Ranking nanobody variants against YedF

The target is the sulfurtransferase-like selenium metabolism protein YedF from Planctomycetota.

Target sequence: MKTIILLNQDQMGHGDQTLGQKILGTFLRKIIVIQDLDAILFYNTGTRLLDRSSALLGELSALEERGVELLPCGTCVEALGVDLAVGRLSDMDTIVRELERAEKVITL

Starting nanobody, numbered sequentially along the chain: QLQLVESGGGLVQAGGSLRLSCTASGSTDWEGWFRQGPGKEREFVAVILMDEGKGYYVDSVKGRFTISRDNAKNTLYLQMNSLKSEDTAVYYCAALSEEEYGRLYWGKGTRVTVSS

Modelled complex:
Amino acid sequence: MKTIILLNQDQMGHGDQTLGQKILGTFLRKIIVIQDLDAILFYNTGTRLLDRSSALLGELSALEERGVELLPCGTCVEALGVDLAVGRLSDMDTIVRELERAEKVITL
Amino acid sequence: QLQLVESGGGLVQAGGSLRLSCTASGSTDWEGWFRQGPGKEREFVAVILMDEGKGYYVDSVKGRFTISRDNAKNTLYLQMNSLKSEDTAVYYCAALSEEEYGRLYWGKGTRVTVSS
């Protein structure tokens, strides 16, 4: 089963930012055990999670080493000035095709 | 500063067994094993979540490999049974530190060669 996670912001859930960032970190640490996770797609401020200064690079690097593709939107990376430390630059055509091919999409 | 030191690699015949050890200093969210076969990218083998104590495995080793930890000795183990030639690889211990923002640490690796 092909599972994709979509991260459209740099926190998990709406509301308190500090809590949202904390629980996102916990989430990323725990999903190392998910077998069918093919990719994580990043939009908007979610692409900041892949920046060289990101506090979550350890968690994301571990997922990449496990074989999870980390695919940030190129328009977002350029617009926000993200300096990618992990992941592979992508574009909207690729992201749309990944979403279309996925059997399960989890949006956070 | 988390330091990871692997040991226990070697040459073993197919069908045999081997136990890898990794001494981990420091607090971790999870500890695990990855491997890199000849000409291949590094791949996940097994992980133990420190708050659960349960092992999780890639399908190709499930039922043959067991990850465990001796907390008194700060030592992570990988028991490898029924070894196959495709298990030949350099095995790396890895850990995600328990700091507020975790860092991924790697050992230097220990070589396992499975001969037929």

All structures and binding effects here are computed rather than measured.

The first variant carries Leu49Phe, at a binder leucine that rests against the target's Val33. With this change, the predicted complex appears much less stable than that of the starting design, which remains the working design. No reliable pose emerges, so it is only an inference that the ring is too bulky for the space beside Val33.

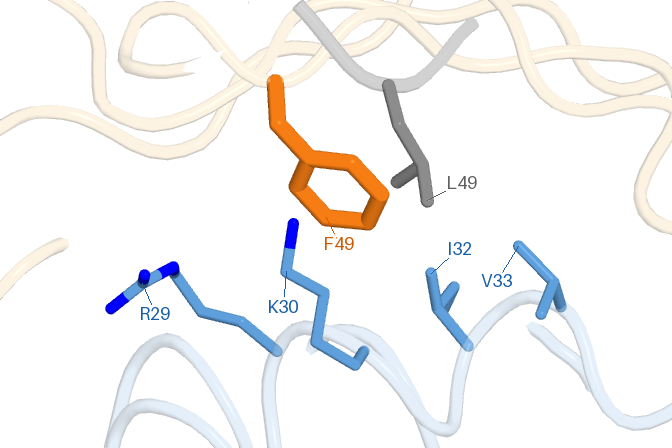
Leu49Phe near target Arg29, Lys30, Ile32 and Val33, with the old side chain in gray, the new one in orange and target residues in blue. Dashes in these pictures mark polar contacts in a single prediction; some don't hold up in repeat predictions, and the text doesn't count them.

Tyr101Glu replaces a binder tyrosine that lies against the target's Ala55 and Leu56. With it in place, the target is predicted to be engaged less well than by the working design, so Tyr101 stays. The variant's pose is uncertain, but a charged carboxylate is plausibly a poor substitute for a ring next to two nonpolar side chains.

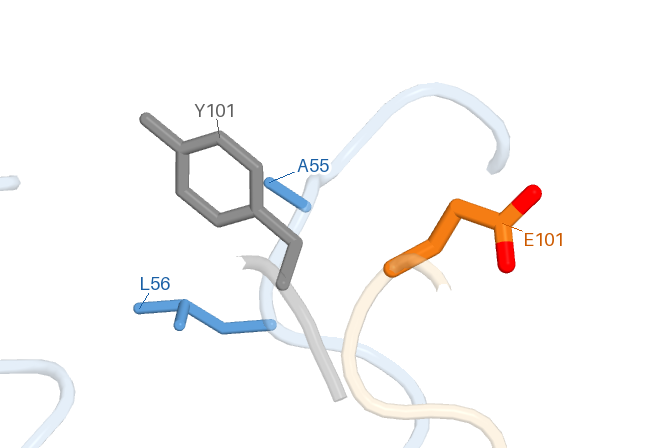
Tyr101Glu beside target Ala55 and Leu56.

Leu96Phe alters a binder residue that touches the target's Arg29, Gly58 and Glu59, all in helices. This variant is predicted to bind far more strongly, and it becomes the working design. Phe96 touches the same three residues, and its broad ring may better cover the surface left open by a glycine. Elsewhere, binder Val47 meets target Val33, and binder Glu98 lies against target Arg29 and forms a salt bridge with it. Binder Tyr101 and Leu104 lose their respective contacts with target Ala55 and Ser61.

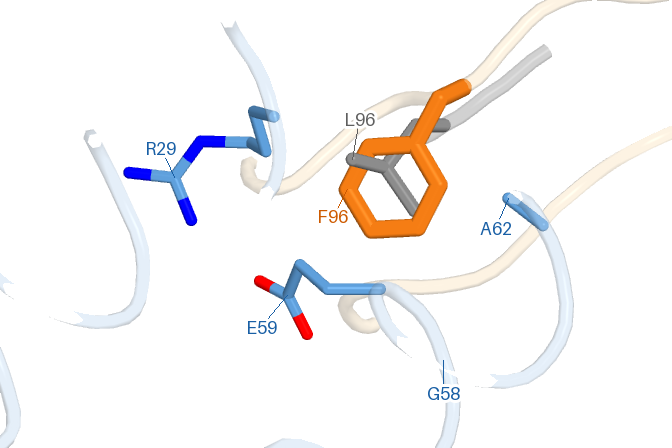
Leu96Phe among target Arg29, Gly58, Glu59 and Ala62.

Trp30Tyr changes the binder tryptophan that sits on the target's Ile32 and Ala62. The modelled binder holds the target much less firmly, so the working design stays as it is. There is no dependable pose to inspect. In this sequence, the smaller ring may give up nonpolar contact with nothing to compensate.

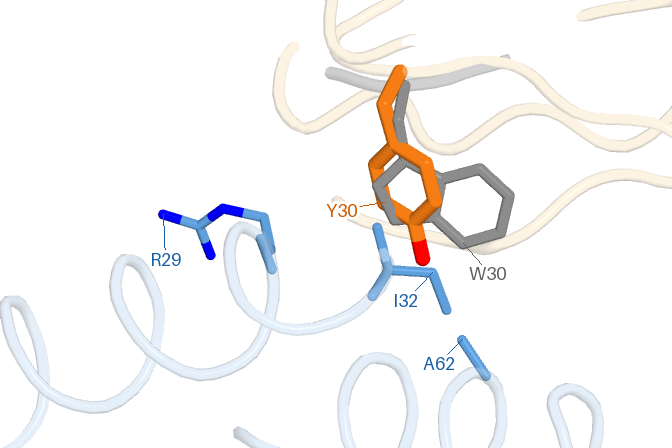
Trp30Tyr laid onto the earlier design's pose, with target Arg29, Ile32 and Ala62.

Leu49Phe is now tried alongside Phe96, again replacing the binder leucine that touches target Val33. The variant is expected to fall far short of the working design, and it cannot be placed on the target with confidence. Whatever disfavors a ring here, possibly crowding, is not relieved by Phe96.

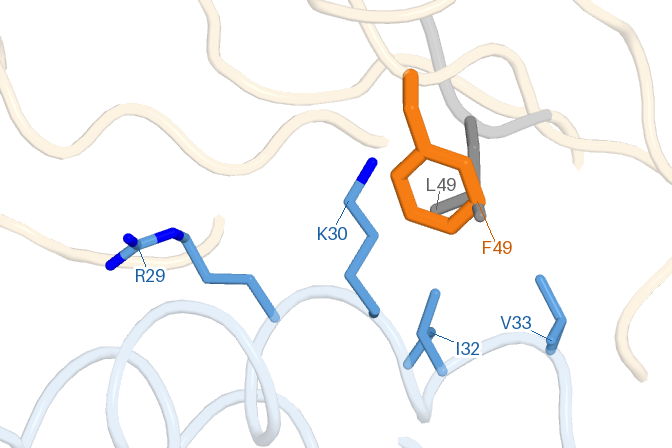
Leu49Phe with target Arg29, Lys30, Ile32 and Val33.

Phe96His exchanges the binder ring that rests on target Arg29, Gly58 and Glu59. Computed affinity is greatly decreased relative to the working design, so Phe96 is retained. The prediction does not settle on a pose. Histidine is smaller and more polar than phenylalanine, and it probably fills this spot less well while being harder to bury.

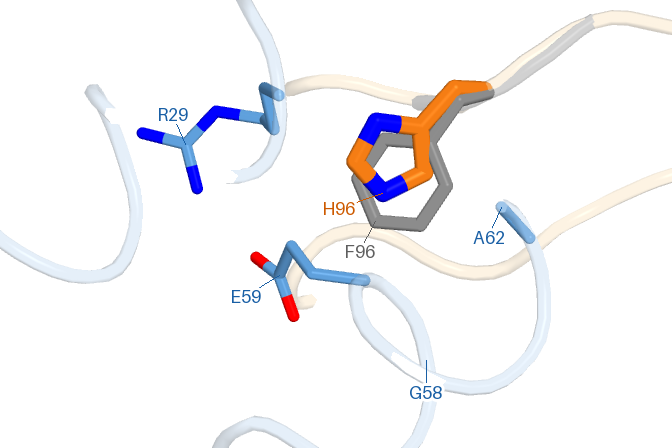
Phe96His superimposed on the earlier design's pose, with target Arg29, Gly58, Glu59 and Ala62.

Tyr56Ile swaps a binder residue that leans on target Val33. Carrying it, the modelled complex appears far less stable than that of the working design, and Tyr56 stays. No trustworthy pose is available, but the result suggests that being nonpolar is not enough here, and that a short, branched side chain cannot reproduce the fit of tyrosine.

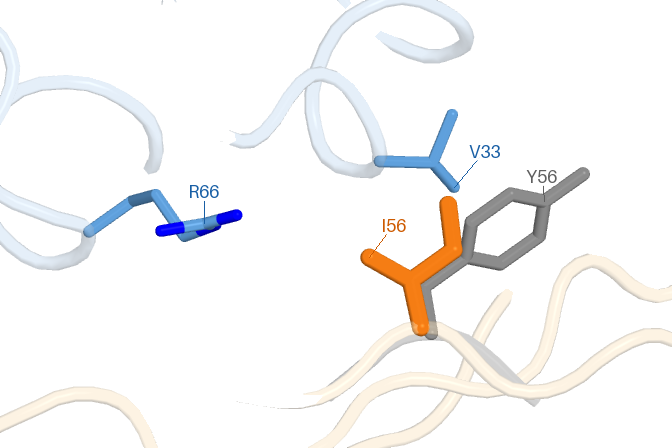
Tyr56Ile overlaid on the earlier design's pose, near target Val33 and Arg66.

The next variant combines Asp29Ser and Leu104Val. Binder Asp29 lies against target Arg29 in a salt bridge, while binder Leu104 touches target Ala62 and Glu65. With both changes, predicted engagement of the target is far worse, and neither is kept. Ser29 only grazes Arg29, and Val104 retains Ala62 alone. Binder Glu98 also loses its hold on Arg29, although binder Asp59 gains a backbone hydrogen bond with target Gln35. Losing two salt bridges to one arginine is a likely cost, but the effects of the two changes cannot be separated.

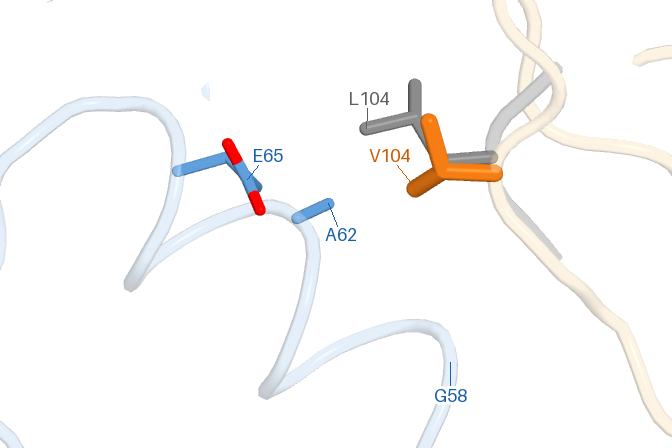
Leu104Val next to target Gly58, Ala62 and Glu65.

Glu31Met changes a binder residue with no persistent target contact. The variant is predicted to bind more strongly, and it becomes the working design. Met31 makes no lasting contact either, but binder Phe34, Val47 and Lys54 pick up contacts with target Glu65, Ile32 and Val33, respectively. The benefit is presumably indirect, perhaps through how the binder's loops settle, and the contacts do not reveal the mechanism.

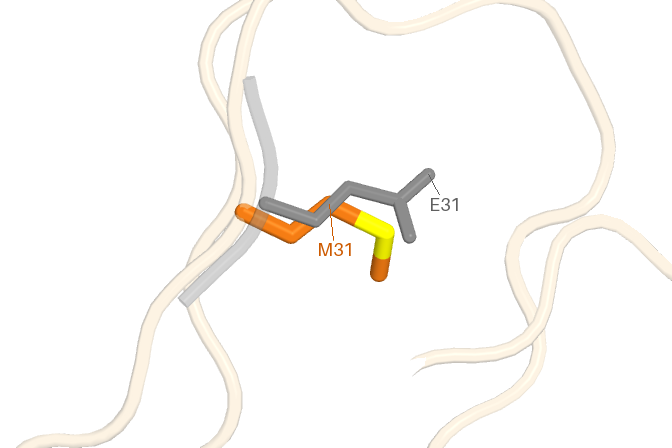
Glu31Met on the binder, with no target residue near enough to be drawn.

Tyr56Trp replaces a binder tyrosine that by now touches target Val33, Gln35 and Arg66. The modelled binder holds the target much less firmly than the working design does, and its pose is unresolved. Since both isoleucine and tryptophan fare badly, the site probably suits the particular size and shape of tyrosine.

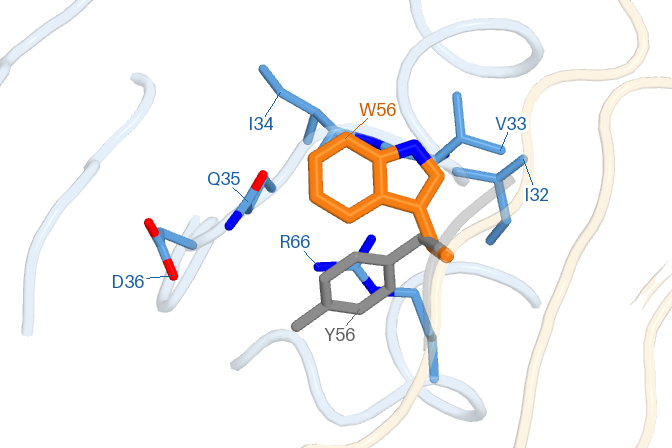
Tyr56Trp laid onto the earlier design's pose, with target Ile32, Val33, Ile34, Gln35, Asp36 and Arg66.

Phe96Tyr adds a hydroxyl to the binder ring that covers target Arg29, Gly58 and Glu59. The variant is expected to fall far short of the working design in binding, so Phe96 stays. Tyr96 keeps all three contacts and even adds a hydrogen bond to Glu59, so the contacts alone do not explain the loss. One possibility is that fitting the hydroxyl in and stripping away its water costs more than the bond returns, which would agree with the poor showing of histidine.

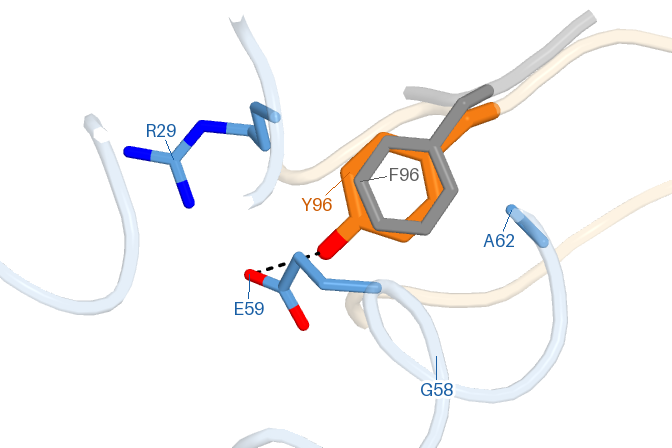
Phe96Tyr among target Arg29, Gly58, Glu59 and Ala62.

Leu104Tyr changes the binder leucine lying on target Ala62 and Glu65, about one helical turn apart. Predicted affinity drops sharply relative to the working design, and the change is dropped. With no reliable pose, the reason is a guess, but a long, rigid ring may not fit where leucine sits against the helix.

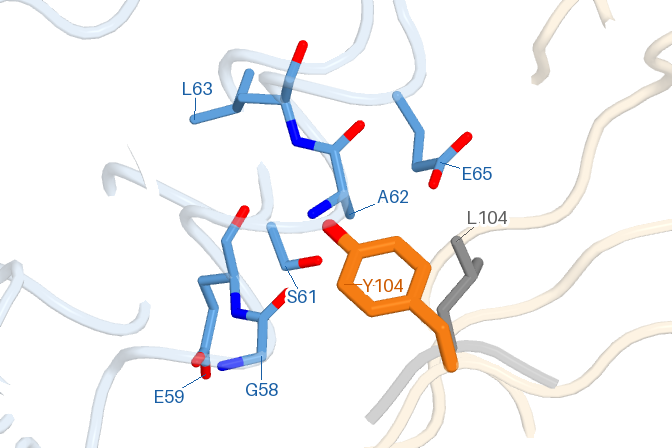
Leu104Tyr laid onto the earlier design's pose, with target Gly58, Glu59, Ser61, Ala62, Leu63 and Glu65.

Trp30Tyr and Glu98Lys come together in the next variant. Binder Trp30 touches target Ile32 and Ala62, and binder Glu98 rests on target Arg29 in a salt bridge. Carrying the pair, the computed complex appears more stable, and this becomes the working design. Tyr30 keeps Ile32 and trades Ala62 for Arg29. Lys98 still lies against Arg29, despite their like charges, and now forms a salt bridge with target Glu59. That new pairing may outweigh the repulsion. Trp30Tyr alone does badly in an earlier sequence, so its effect seems to depend on its surroundings. Still, Glu98Lys cannot take sole credit, since it is not tested alone and Met31 has also arrived in the meantime.

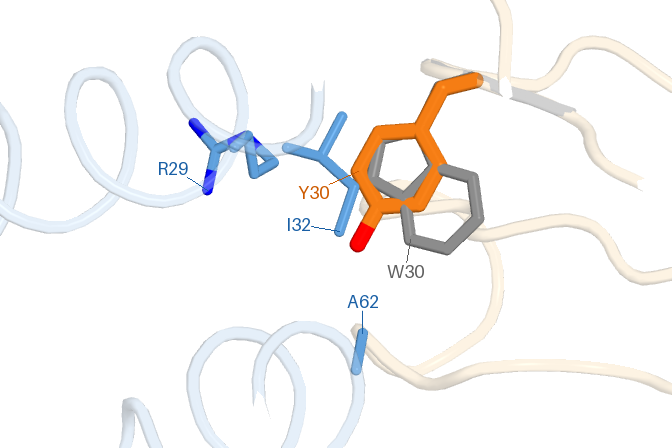
Trp30Tyr with target Arg29, Ile32 and Ala62.

Lys54Glu reverses the charge of a binder residue that touches target Val33. With it in place, the target is predicted to be engaged far worse than by the working design, so Lys54 stays. No clear pose results. The long hydrocarbon stem of lysine can lie along a valine, whereas the shorter glutamate may bring its charge too close to that nonpolar surface.

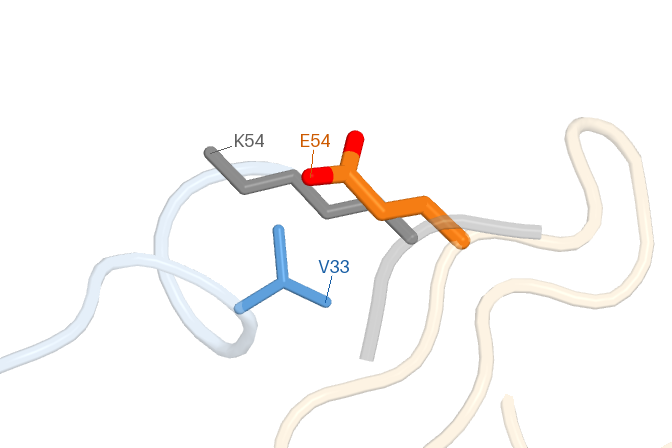
Lys54Glu beside target Val33.

Leu49Phe is next paired with Gly102Ser. Binder Leu49 now touches target Lys30 and Val33, while binder Gly102 only brushes target Gly58 and Glu59. In the prediction, this variant seems to bind less strongly than the working design, and neither change is kept. The binder adopts a different pose, with Phe49 against target Arg29, Ile32 and Glu59, and Ser102 hydrogen bonded to the backbone of target Arg52. The shift fits the idea that the usual pose has little room for a ring at position 49, though either change could contribute.

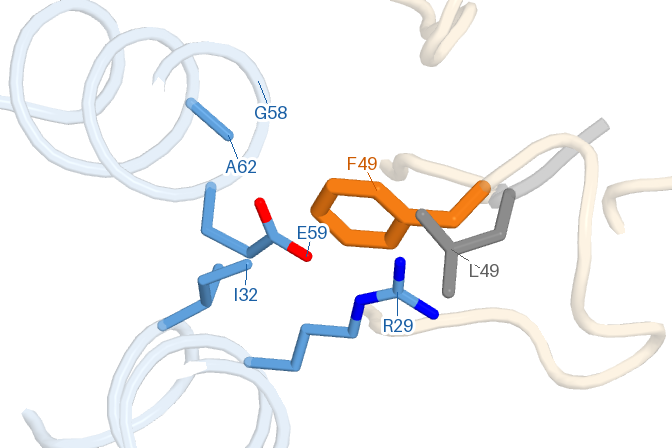
Leu49Phe with the old binder laid onto the new pose, near target Arg29, Ile32, Gly58, Glu59 and Ala62.

Leu104Arg puts a positive charge in place of the binder leucine on target Ala62 and Glu65. The modelled binder holds the target less firmly, so Leu104 stays. Arg104 keeps Ala62 and forms a salt bridge with Glu65. Binder Phe96 also reaches Ala62, binder Ser97 and Glu100 gain backbone hydrogen bonds with target Arg29, and the charge of binder Lys98 is no longer close to that arginine. However, binder Val47 leaves target Val33, and binder Asp51 loses its salt bridge to target Lys30. The losses along that helix may outweigh the gains.

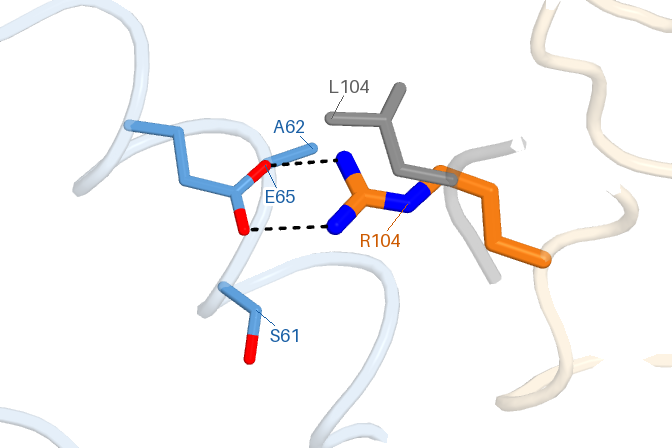
Leu104Arg next to target Ser61, Ala62 and Glu65.

The best design overall carries Trp30Tyr, Glu31Met, Leu96Phe and Glu98Lys. It is predicted to bind far better than the starting design, and its interface is modelled with confidence.

Final sequence: QLQLVESGGGLVQAGGSLRLSCTASGSTDYMGWFRQGPGKEREFVAVILMDEGKGYYVDSVKGRFTISRDNAKNTLYLQMNSLKSEDTAVYYCAAFSKEEYGRLYWGKGTRVTVSS

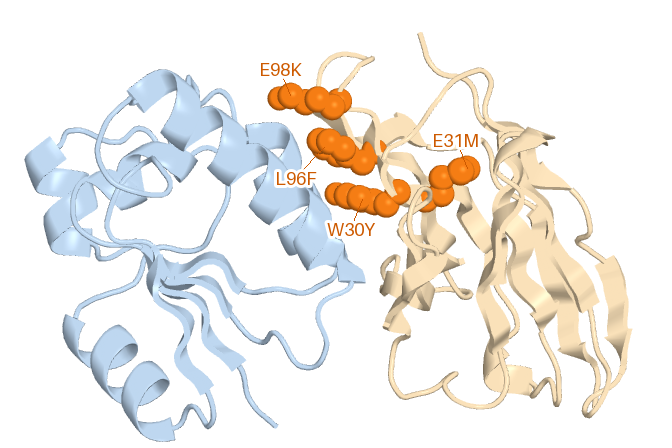
The whole final complex, with the target in pale blue, the binder in pale orange and the side chains that differ from the start as orange spheres.

Against this target, the predictions favor close-fitting, mostly nonpolar contact across the helical surface, supported by salt bridges. Binder position 96 does best with phenylalanine over target Arg29, Gly58 and Glu59. Around target Val33, the preferred binder residues are Leu49, Lys54 and Tyr56, with Val47 alongside. Leucine is the best residue tried at binder position 104, against target Ala62 and Glu65. Binder Tyr30 and Lys98 are favored as a pair, and methionine is preferred to glutamate at position 31 even without steady target contact.

The final model has salt bridges from binder Asp29 to target Arg29, binder Asp51 and Glu52 to target Lys30, binder Lys98 to target Glu59, and binder Arg42 to target Glu65. Binder Phe34 and Trp106 also rest on Glu65, and binder Phe44 on target Arg66, though none of these binder residues is tested on its own. The predictions disfavor larger rings at binder positions 49, 56 and 104, isoleucine at 56, polar rings at 96, glutamate at 54 or 101, and trimming 29 and 104 together. An added hydrogen bond or salt bridge is not enough in itself, as Tyr96 and Arg104 each gain one and are still predicted to bind less well.